Antibody Fv design against a Eubacteriales DNA-packaging protein

A lysine stood out at the centre of this site, at the point where a short loop carrying an aspartate and an arginine ran into a helix. The target was a DNA-packaging protein from Eubacteriales, possibly a single domain of it, and the binder was an antibody Fv. All structures and binding outcomes here came from computational prediction, not from measurement.

Target: MSQVEDIRRALRISNDSLDDEIRDTIDAAVLDLRTAGAGRGDVDALTRMAVKLYARWQFDYRGKGEQYRQAYESLKAALSLCPEYREDDGDG

Starting Fv: VH: EVQLEESGPELVKPGASVKISCKASGYTDDDFLYNWLRQKPGQGLEWIGWVIFLFPILNEKFKDKATLTADTSSSIVYMHLSSLTSDDNAVYFCTRDDDELDGIYWGEGTLLTVSS VL: DILMTQTPLSLPVSLGDQASISCRSSQSLLSSNGNHQLEWYLQKPGQSPTLLIYKASNRASGVPDRFSGSGSGTDFTLKISRVEAEDLGVYYCFQLATSDNTFGAGTKLEVK

This is the structural model for those sequences.
Amino acid sequence: MSQVEDIRRALRISNDSLDDEIRDTIDAAVLDLRTAGAGRGDVDALTRMAVKLYARWQFDYRGKGEQYRQAYESLKAALSLCPEYREDDGDG
Amino acid sequence: EVQLEESGPELVKPGASVKISCKASGYTDDDFLYNWLRQKPGQGLEWIGWVIFLFPILNEKFKDKATLTADTSSSIVYMHLSSLTSDDNAVYFCTRDDDELDGIYWGEGTLLTVSS
Amino acid sequence: DILMTQTPLSLPVSLGDQASISCRSSQSLLSSNGNHQLEWYLQKPGQSPTLLIYKASNRASGVPDRFSGSGSGTDFTLKISRVEAEDLGVYYCFQLATSDNTFGAGTKLEVK
């Protein structure tokens, strides 16, 4: 399942007519996370959650866009301070 | 169908702390949005804060009064209230956005009574 | 904080009447998304509140079409075209346009 399909489902959009906008939104979120130093551009649970929050913000999901913006900024800030997300793969 | 179960009524002394819980029953995704409100006797509604996934957004007025947390593995959100006074006497409601409908699930409310 | 002023605080009606409730905010509720972040709630006697309207004018699921919301900027109105007994209770407006959200004081809709 593509990340576009995951975000479409998270926005409760029933068809693919907005998939180009969704794809652009995903790309913007990934770039924003990298610019903030949130280390892993790779797909993991917290990165996928951050992209979902970003998309809900941009699409004003159920009229709560401002709330999702604040949650996104909180997660982005937390990730940017977490050593595991900055590249250093210390031993397991 | 999602149902919200809040913890039962609390009777406490001034200066005490309480932890109120709100448990969602039914199958739910981890991308939910919770809200906490209160209503003092005979008064209107007052917003306390949101919990979005794991992340709280707290009303500035409540920064020294309330702490909001979530346990996504059990679908429970918590509100810890500290330094309680009679000004905190209220019914405390939790809500959760309906994932499939443009609506909101409501808890039945938790009555908090801080003795005089 | 955005101050929310509701008028009237008490609205006595006869069943079947039209009712109109005003909510005024101290700042614009227009978000960067182009939507007005204002909600209307009804709290019936002895019950938890329920959502009626979001984004100033969108009815929540299951809300009868006799309820309509309108307005922009700082001035918003909830109308009930024909009041029924089940509509009695306290109506609250709620702004969620900023990081600190606020309710209006409420308008009690009651039978004359």
């Amino acid at each position: 399942m593509s990340q576009v399909e995951d975000i479409r489902r998270a926005l409760r959009i029933s068809n693919d007519s907005l998939d180009d906008e969704i794809r652009d939104t995903i790309d913007a979120a990934v770039l924003d996370l990298r610019t903030a130093g949130a280390g892993r551009g790779d797909v993991d649970a917290l990165t996928r959650m951050a992209v979902k929050l970003y998309a809900r913000w941009q699409f004003d999901y159920r009229g709560k866009g401002e709330q999702y913006r604040q949650a996104y900024e909180s997660l982005k800030a937390a990730l940017s301070l977490c050593p595991e997300y900055r590249e250093d793969d210390g031993d397991g | 169908e999602v149902q919200l179960e809040e913890s039962g009524p609390e009777l406490v002394k001034p200066g005490a702390s309480v932890k109120i819980s709100c448990k969602a029953s039914g199958y739910t995704d981890d991308d939910f949005l919770y809200n906490w409100l209160r209503q003092k006797p005979g008064q209107g509604l007052e917003w306390i804060g949101w919990v979005i996934f794991l992340f709280p957004i707290l009303n500035e007025k409540f920064k020294d009064k309330a702490t909001l947390t979530a346990d996504t593995s059990s679908s429970i959100v918590y509100m810890h209230l500290s330094s309680l006074t009679s000004d905190d006497n209220a019914v405390y409601f939790c809500t959760r956005d309906d994932d499939e409908l443009d609506g909101i699930y409501w808890g039945e409310g938790t009555l908090l009574t801080v003795s005089s | 904080d955005i101050l929310m002023t509701q008028t009237p605080l008490s609205l006595p009606v006869s069943l079947g009447d039209q009712a109109s409730i005003s909510c005024r905010s101290s700042q614009s509720l227009l978000s960067s998304n182009g939507n007005h972040q204002l909600e209307w709630y009804l709290q019936k006697p002895g019950q938890s509140p329920t959502l009626l309207i979001y984004k100033a004018s969108n009815r929540a699921s299951g809300v009868p079409d006799r309820f309509s919301g309108s307005g922009s900027g700082t001035d918003f109105t909830l109308k009930i075209s024909r009041v029924e007994a089940e509509d009695l209770g306290v109506y609250y407006c709620f702004q969620l346009a900023t990081s600190d959200n606020t309710f209006g004081a409420g308008t009690k809709l009651e039978v004359k």

Numbering runs sequentially along each chain. HC and LC mark the binder's heavy and light chains, and residues without either prefix belong to the target. Each mutant was built from and compared with the parent sequence, meaning the best design so far.

The first mutant combined HC Leu33Val in CDR-H1 with HC Leu101Pro in CDR-H3. HC Leu33 had rested against Lys64 and Tyr68, while HC Leu101 only grazed Arg62. The result was a large predicted loss. Valine kept Tyr68 but not Lys64, and nearby CDR-H2 residues lost contact with Lys64 and Gln67. The shorter side chain may have left a gap, though the proline could also have constrained its loop.

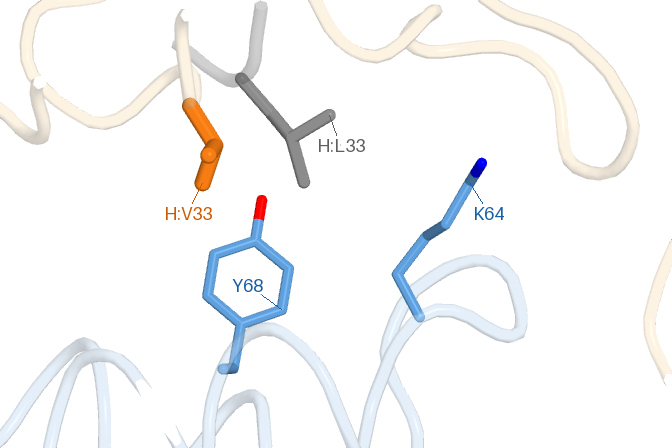
HC Leu33Val with Lys64 and Tyr68, showing the old side chain in gray, the new one in orange and target residues in blue. These views use one predicted model apiece and draw its polar contacts as dashes; the text goes by what most predictions agree on, which may be fewer bonds.

HC Asp31Lys was paired with LC Leu96Gln in CDR-L3. The aspartate had formed salt bridges with Lys52 and Arg56, and the leucine had lain against Lys64 and Gln67, with a backbone hydrogen bond to the latter. Predicted binding fell sharply. HC Lys31 found no stable partner, and LC Gln96 bonded to Gln67 but left Lys64. Placing a positive charge beside two basic residues was a plausible cause, although it was not tested alone.

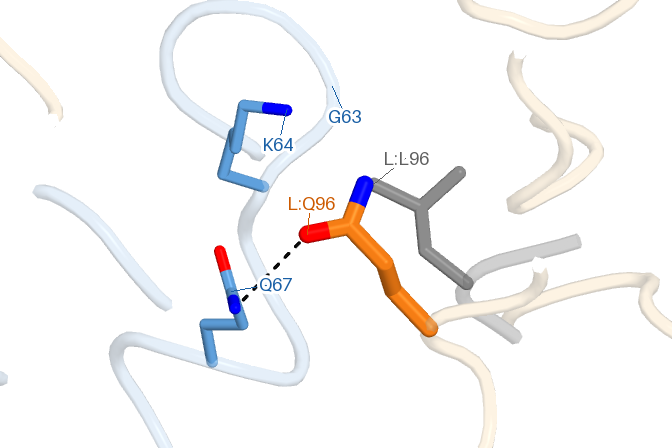
LC Leu96Gln with Gly63, Lys64 and Gln67.

Next came HC Trp50Asp in CDR-H2 and HC Glu100Asp in CDR-H3. The tryptophan had covered Lys64 and Gln67, and the glutamate had brushed Arg62. This pair gave a large predicted loss. HC Asp50 hardly reached Gln67, while HC Asp100 made a backbone hydrogen bond to Arg62. A small carboxylate probably could not replace the broad surface of an indole ring, even near a lysine.

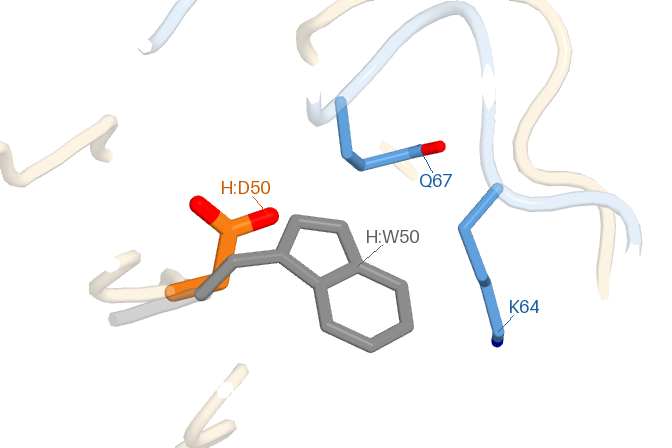
HC Trp50Asp with Lys64 and Gln67.

HC Leu33Pro, on its own, replaced the leucine lying against Lys64 and Tyr68. The predicted loss was large. Like valine, proline retained only Tyr68, and the same CDR-H2 contacts with Lys64 and Gln67 disappeared. The shared pattern suggested that leucine's reach helped seat its neighbours on the helix.

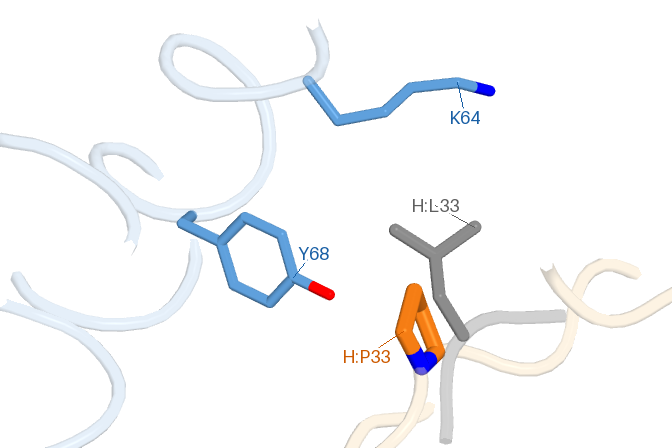
HC Leu33Pro with Lys64 and Tyr68.

HC Asp99Leu was made together with LC Lys55Pro in CDR-L2. The aspartate had backbone hydrogen bonds to Arg12 and Arg62, and the lysine leaned on Asp60 and Gly63. A large predicted loss followed. HC Leu99 kept the Arg12 bond and met Arg56 and Tyr61 but dropped Arg62, while LC Pro55 touched only Gly63. Each mutation removed a charge complementary to the nearby target surface, so either could have contributed.

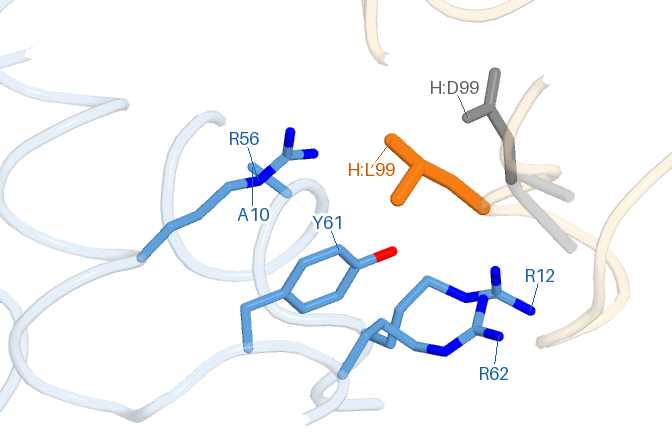
HC Asp99Leu with Arg12, Arg56, Tyr61 and Arg62.

LC Thr98Val altered a CDR-L3 residue in light contact with Glu66 and Gln67. It produced a predicted loss. The valine merely skimmed Gln70, and HC Asp99 lost its backbone bond to Arg12. A hydroxyl may have suited this polar edge better than a methyl group, but the contacts offered little explanation.

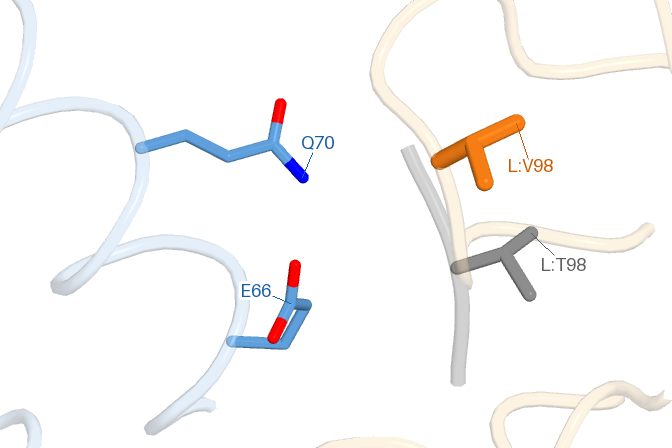
LC Thr98Val with Glu66 and Gln70.

HC Ile104Glu changed a CDR-H3 residue that had no lasting contact with the target. The mutant showed a predicted gain and became the parent sequence. The glutamate made no steady contact either, but HC Asp97 gained a salt bridge with Arg62, and LC Asn33 bonded to the backbone of target Trp57. The benefit was presumably indirect, through loop shape or extra negative charge near a basic surface.

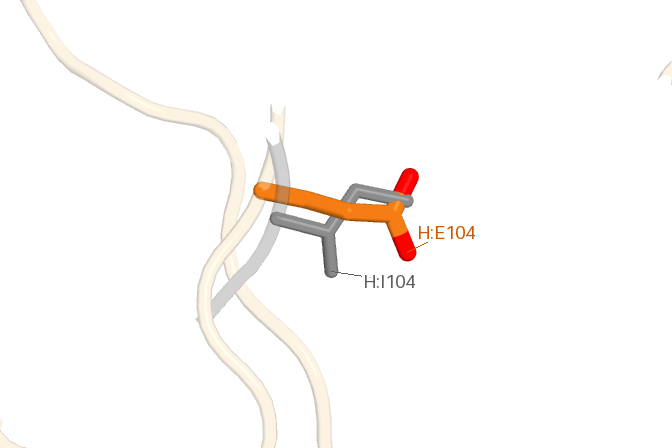
HC Ile104Glu, with no target residue close enough to be drawn.

LC Lys55Asn and LC Leu96Ile were then combined. In this parent the lysine touched Gly63, and the leucine still held Lys64 and Gln67. The prediction was a large loss. The Fv bound in a different orientation, with LC Asn55 just reaching Arg12 and LC Ile96 against Arg62, bonded backbone to backbone with Gly63. Even a leucine isomer may have fitted the original spot poorly, though the paired mutation left the cause open.

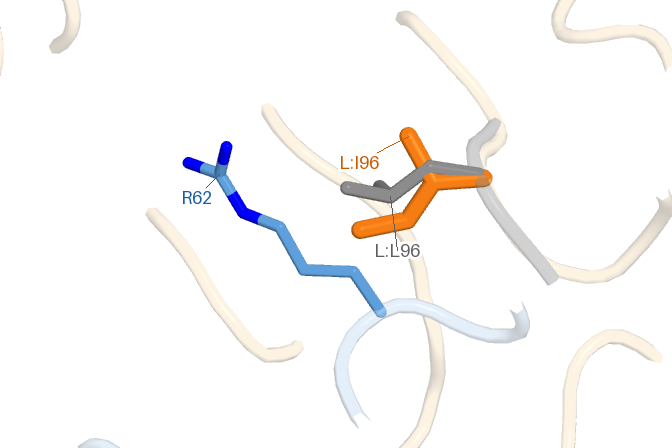
LC Leu96Ile with Arg62, with the old binder laid onto the new pose.

Another mutant carried LC Asn33Tyr in CDR-L1 and LC Leu96Glu. The asparagine had touched Asp60 and bonded to the backbone of target Trp57, and the leucine had contacted Lys64 and Gln67. This too was a large predicted loss. The tyrosine spread over Trp57, Asp60 and Gly65, and the glutamate formed a salt bridge with Lys64 and a hydrogen bond to Gln67. However, HC Trp50 left Lys64 and HC Asp97 left Arg62. The new polar contacts apparently did not repay the disruption around them.

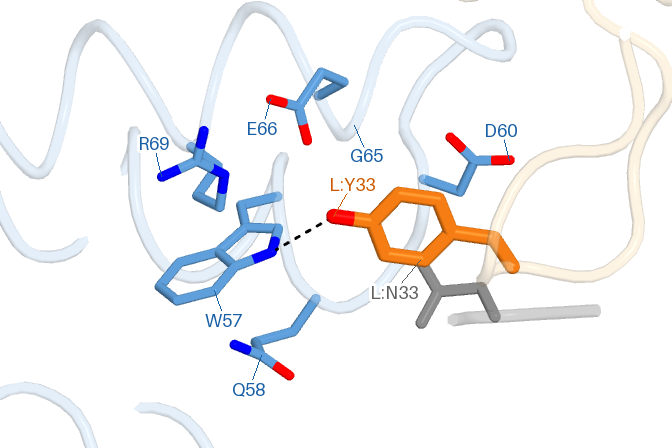
LC Asn33Tyr with target Trp57, Asp60, Gly65 and neighbouring residues.

HC Ile52Thr changed a CDR-H2 residue nestled among Gln67, Tyr68 and Ala71. The predicted loss was large. Threonine kept only Tyr68 and the Fv shifted, pulling HC Leu33 and HC Trp50 off Lys64. The smaller, polar side chain probably underfilled a patch that suited a hydrophobic one.

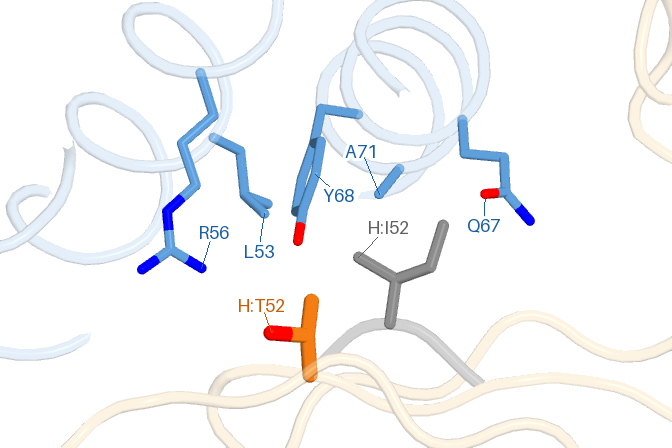
HC Ile52Thr with Gln67, Tyr68, Ala71 and neighbouring residues.

HC Phe55Tyr in CDR-H2 came with HC Asp99Glu. The phenylalanine had sat against Met49, Leu53 and Leu75, and the aspartate had a backbone bond to Arg12. Together they gave a predicted loss. HC Glu99 preserved that bond, whereas the tyrosine moved to Ser74 and Leu75. Its hydroxyl may have been unwelcome in the greasy patch around Met49 and Leu53.

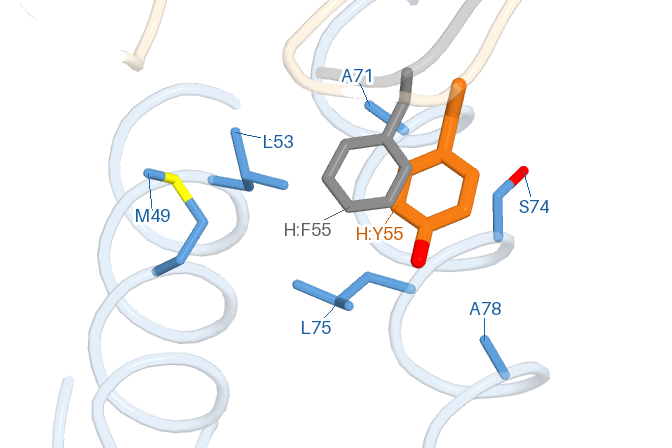
HC Phe55Tyr with Met49, Leu53, Ser74, Leu75 and neighbouring residues.

HC Tyr34Arg and HC Asp98Ser replaced a CDR-H1 tyrosine with no steady target contact and a CDR-H3 aspartate with a backbone bond to Arg62. The outcome was a predicted loss. Serine kept the bond and arginine found no partner, but HC Leu33 slipped off Lys64 and Tyr68. Both mutations made the binder less negative, which may have mattered opposite a basic site.

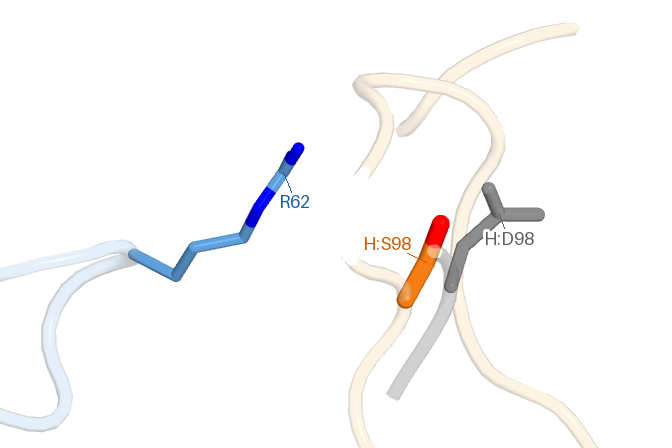
HC Asp98Ser with Arg62.

HC Asp98Tyr changed the same Arg62-bonded position, alongside LC Asn101Ser, where the asparagine had grazed Gln67. A loss was again predicted. Both new residues kept those contacts, but HC Leu101 and HC Asp102 lost their bonds to Arg62. As with serine, the backbone bond survived, hinting that the aspartate's value lay in its charge or its effect on the loop.

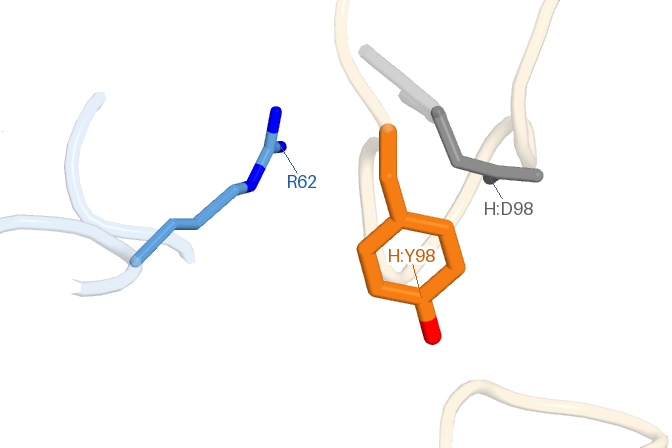
HC Asp98Tyr with Arg62.

HC Ile57Trp in CDR-H2 was combined with LC Asn33Lys. The isoleucine had touched Gln67 and Gln70, while the asparagine contacted Asp60 and the backbone of target Trp57. The pair brought a predicted gain, and both were carried into the new parent sequence. HC Trp57 lay on Gln70, and LC Lys33 stretched along target Trp57, Gln58 and Asp60, hydrogen bonding to Gln58. HC Phe32 also met Arg56 and Tyr61, although HC Leu33 and HC Trp50 gave up Lys64. A long, positive side chain plausibly suited the Asp60 region, but neither mutation could be credited alone.

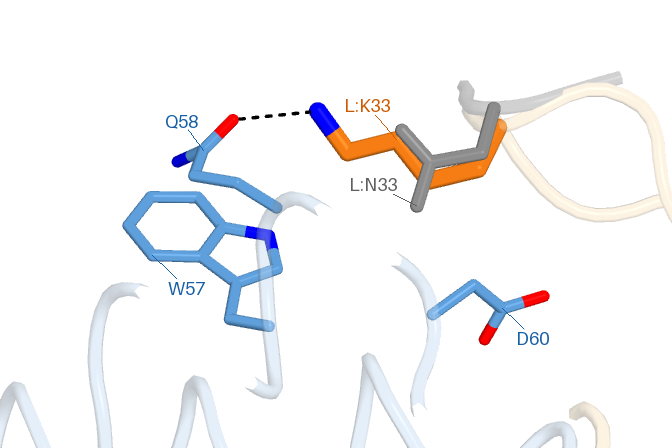
LC Asn33Lys with target Trp57, Gln58 and Asp60.

HC Asp99Glu was tried with HC Leu101Ile. The aspartate had a backbone bond to Arg12, which the leucine only brushed. Predicted binding was essentially unchanged, and the parent was kept. The glutamate made slight contact with Arg12, and the isoleucine with Arg62. This tolerance pointed to HC Phe55Tyr as the likelier cause of the earlier loss involving HC Asp99Glu, though the parents differed.

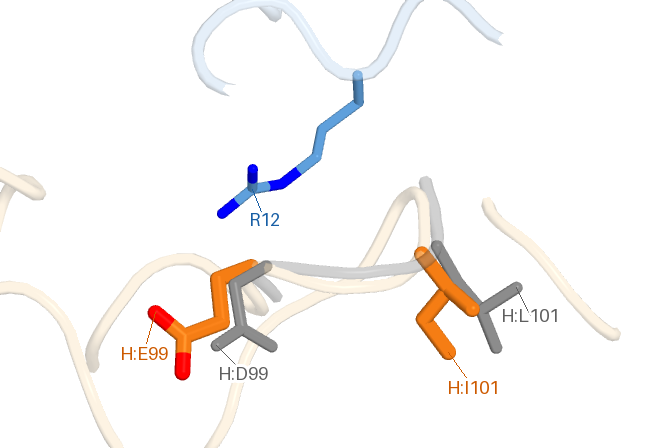
HC Leu101Ile and HC Asp99Glu with Arg12.

HC Leu33Trp was paired with LC Ser31Tyr in CDR-L1. The leucine now touched Gln67 and had a backbone bond to Tyr68, and the serine grazed Asp60. The mutant registered a predicted loss. The tryptophan covered Lys64, Gln67 and Tyr68, and the tyrosine met Asp60 and Gly65 and bonded to Glu66. Meanwhile HC Phe32 left Arg56 and Tyr61, and HC Asp31 lost its backbone bond to Arg56. The added bulk may have levered CDR-H1 away.

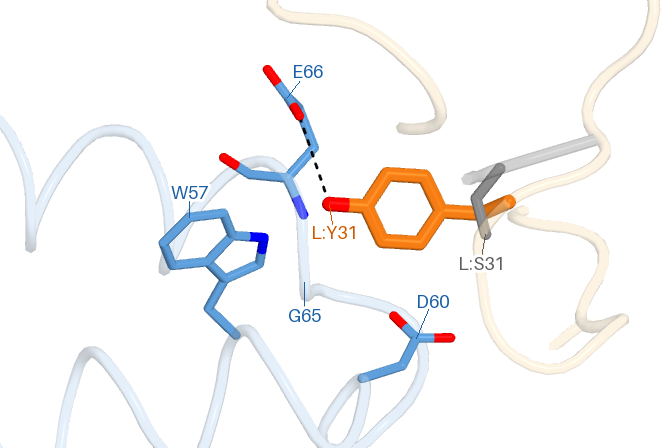
LC Ser31Tyr with target Trp57, Asp60, Gly65 and Glu66.

HC Leu101Ile was also made alone, at the position that skimmed Arg12. There was no clear predicted change, so the parent stayed. The isoleucine formed backbone bonds to Arg12 and Arg62, and HC Asp29 paired with Lys52. Side-chain branching seemed to matter little here.

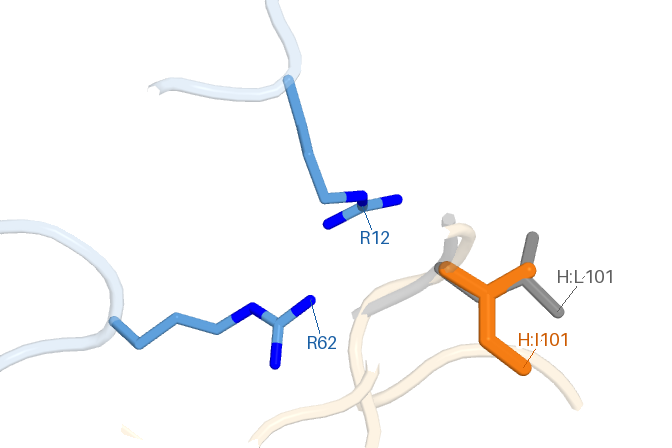
HC Leu101Ile with Arg12 and Arg62.

HC Gly103Ser added a side chain to a CDR-H3 residue whose backbone bonded to Arg62. The prediction stayed about level, and the mutation was not kept. Serine preserved the bond, suggesting room for a small side chain. New salt bridges from HC Asp29 to Arg9 and Lys52 brought no evident benefit.

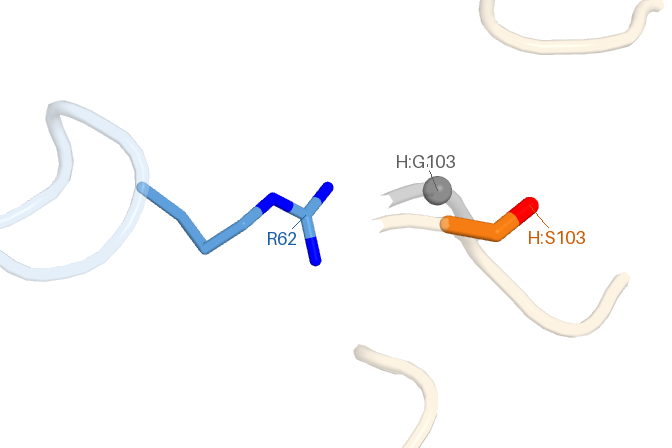
HC Gly103Ser with Arg62.

The best design overall carried HC Ile57Trp, HC Ile104Glu and LC Asn33Lys. It showed a large predicted gain over the start, and its interface was modelled with confidence.

Final Fv: VH: EVQLEESGPELVKPGASVKISCKASGYTDDDFLYNWLRQKPGQGLEWIGWVIFLFPWLNEKFKDKATLTADTSSSIVYMHLSSLTSDDNAVYFCTRDDDELDGEYWGEGTLLTVSS VL: DILMTQTPLSLPVSLGDQASISCRSSQSLLSSKGNHQLEWYLQKPGQSPTLLIYKASNRASGVPDRFSGSGSGTDFTLKISRVEAEDLGVYYCFQLATSDNTFGAGTKLEVK

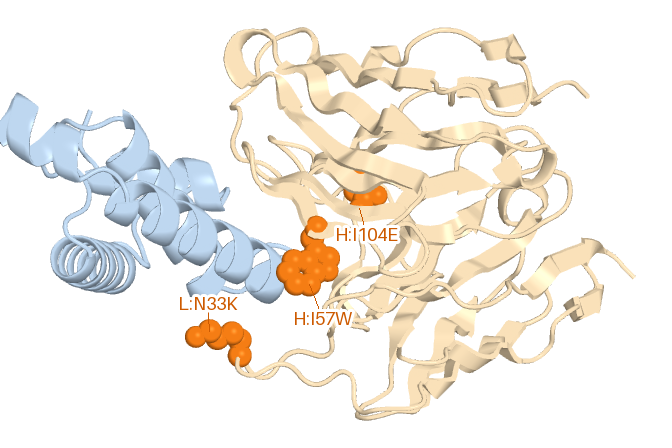
The whole final complex, with the target in pale blue, the binder in pale orange and side chains differing from the start as orange spheres.

The predictions favored acidic residues opposite the target's basic ones: HC Asp31 at Lys52 and Arg56, and HC Asp97 and HC Glu104, both of which paired with Lys64 in the final model. The rest of the acidic CDR-H3 held Arg12 and Arg62 through backbone bonds. Around Asp60 they favored positive or hydrogen-bonding side chains, namely LC Lys33, LC Asn35, LC Gln37 and LC Lys55. The helix from Lys64 to Ala71 suited well-fitted nonpolar residues, with leucine at HC 33 and LC 96, isoleucine at HC 52 and tryptophan at HC 50 and HC 57. HC Phe53 and HC Phe55 covered the hydrophobic patch of Leu46, Met49 and Leu75.

The predictions argued against shrinking these nonpolar residues or making them polar, enlarging HC 33, and removing negative charge from HC 31 or CDR-H3, although much of that evidence came from paired mutations. Conservative changes at HC 99, 101 and 103 were tolerated. Extra contacts alone were a poor guide, since several mutants gained them and still lost predicted binding.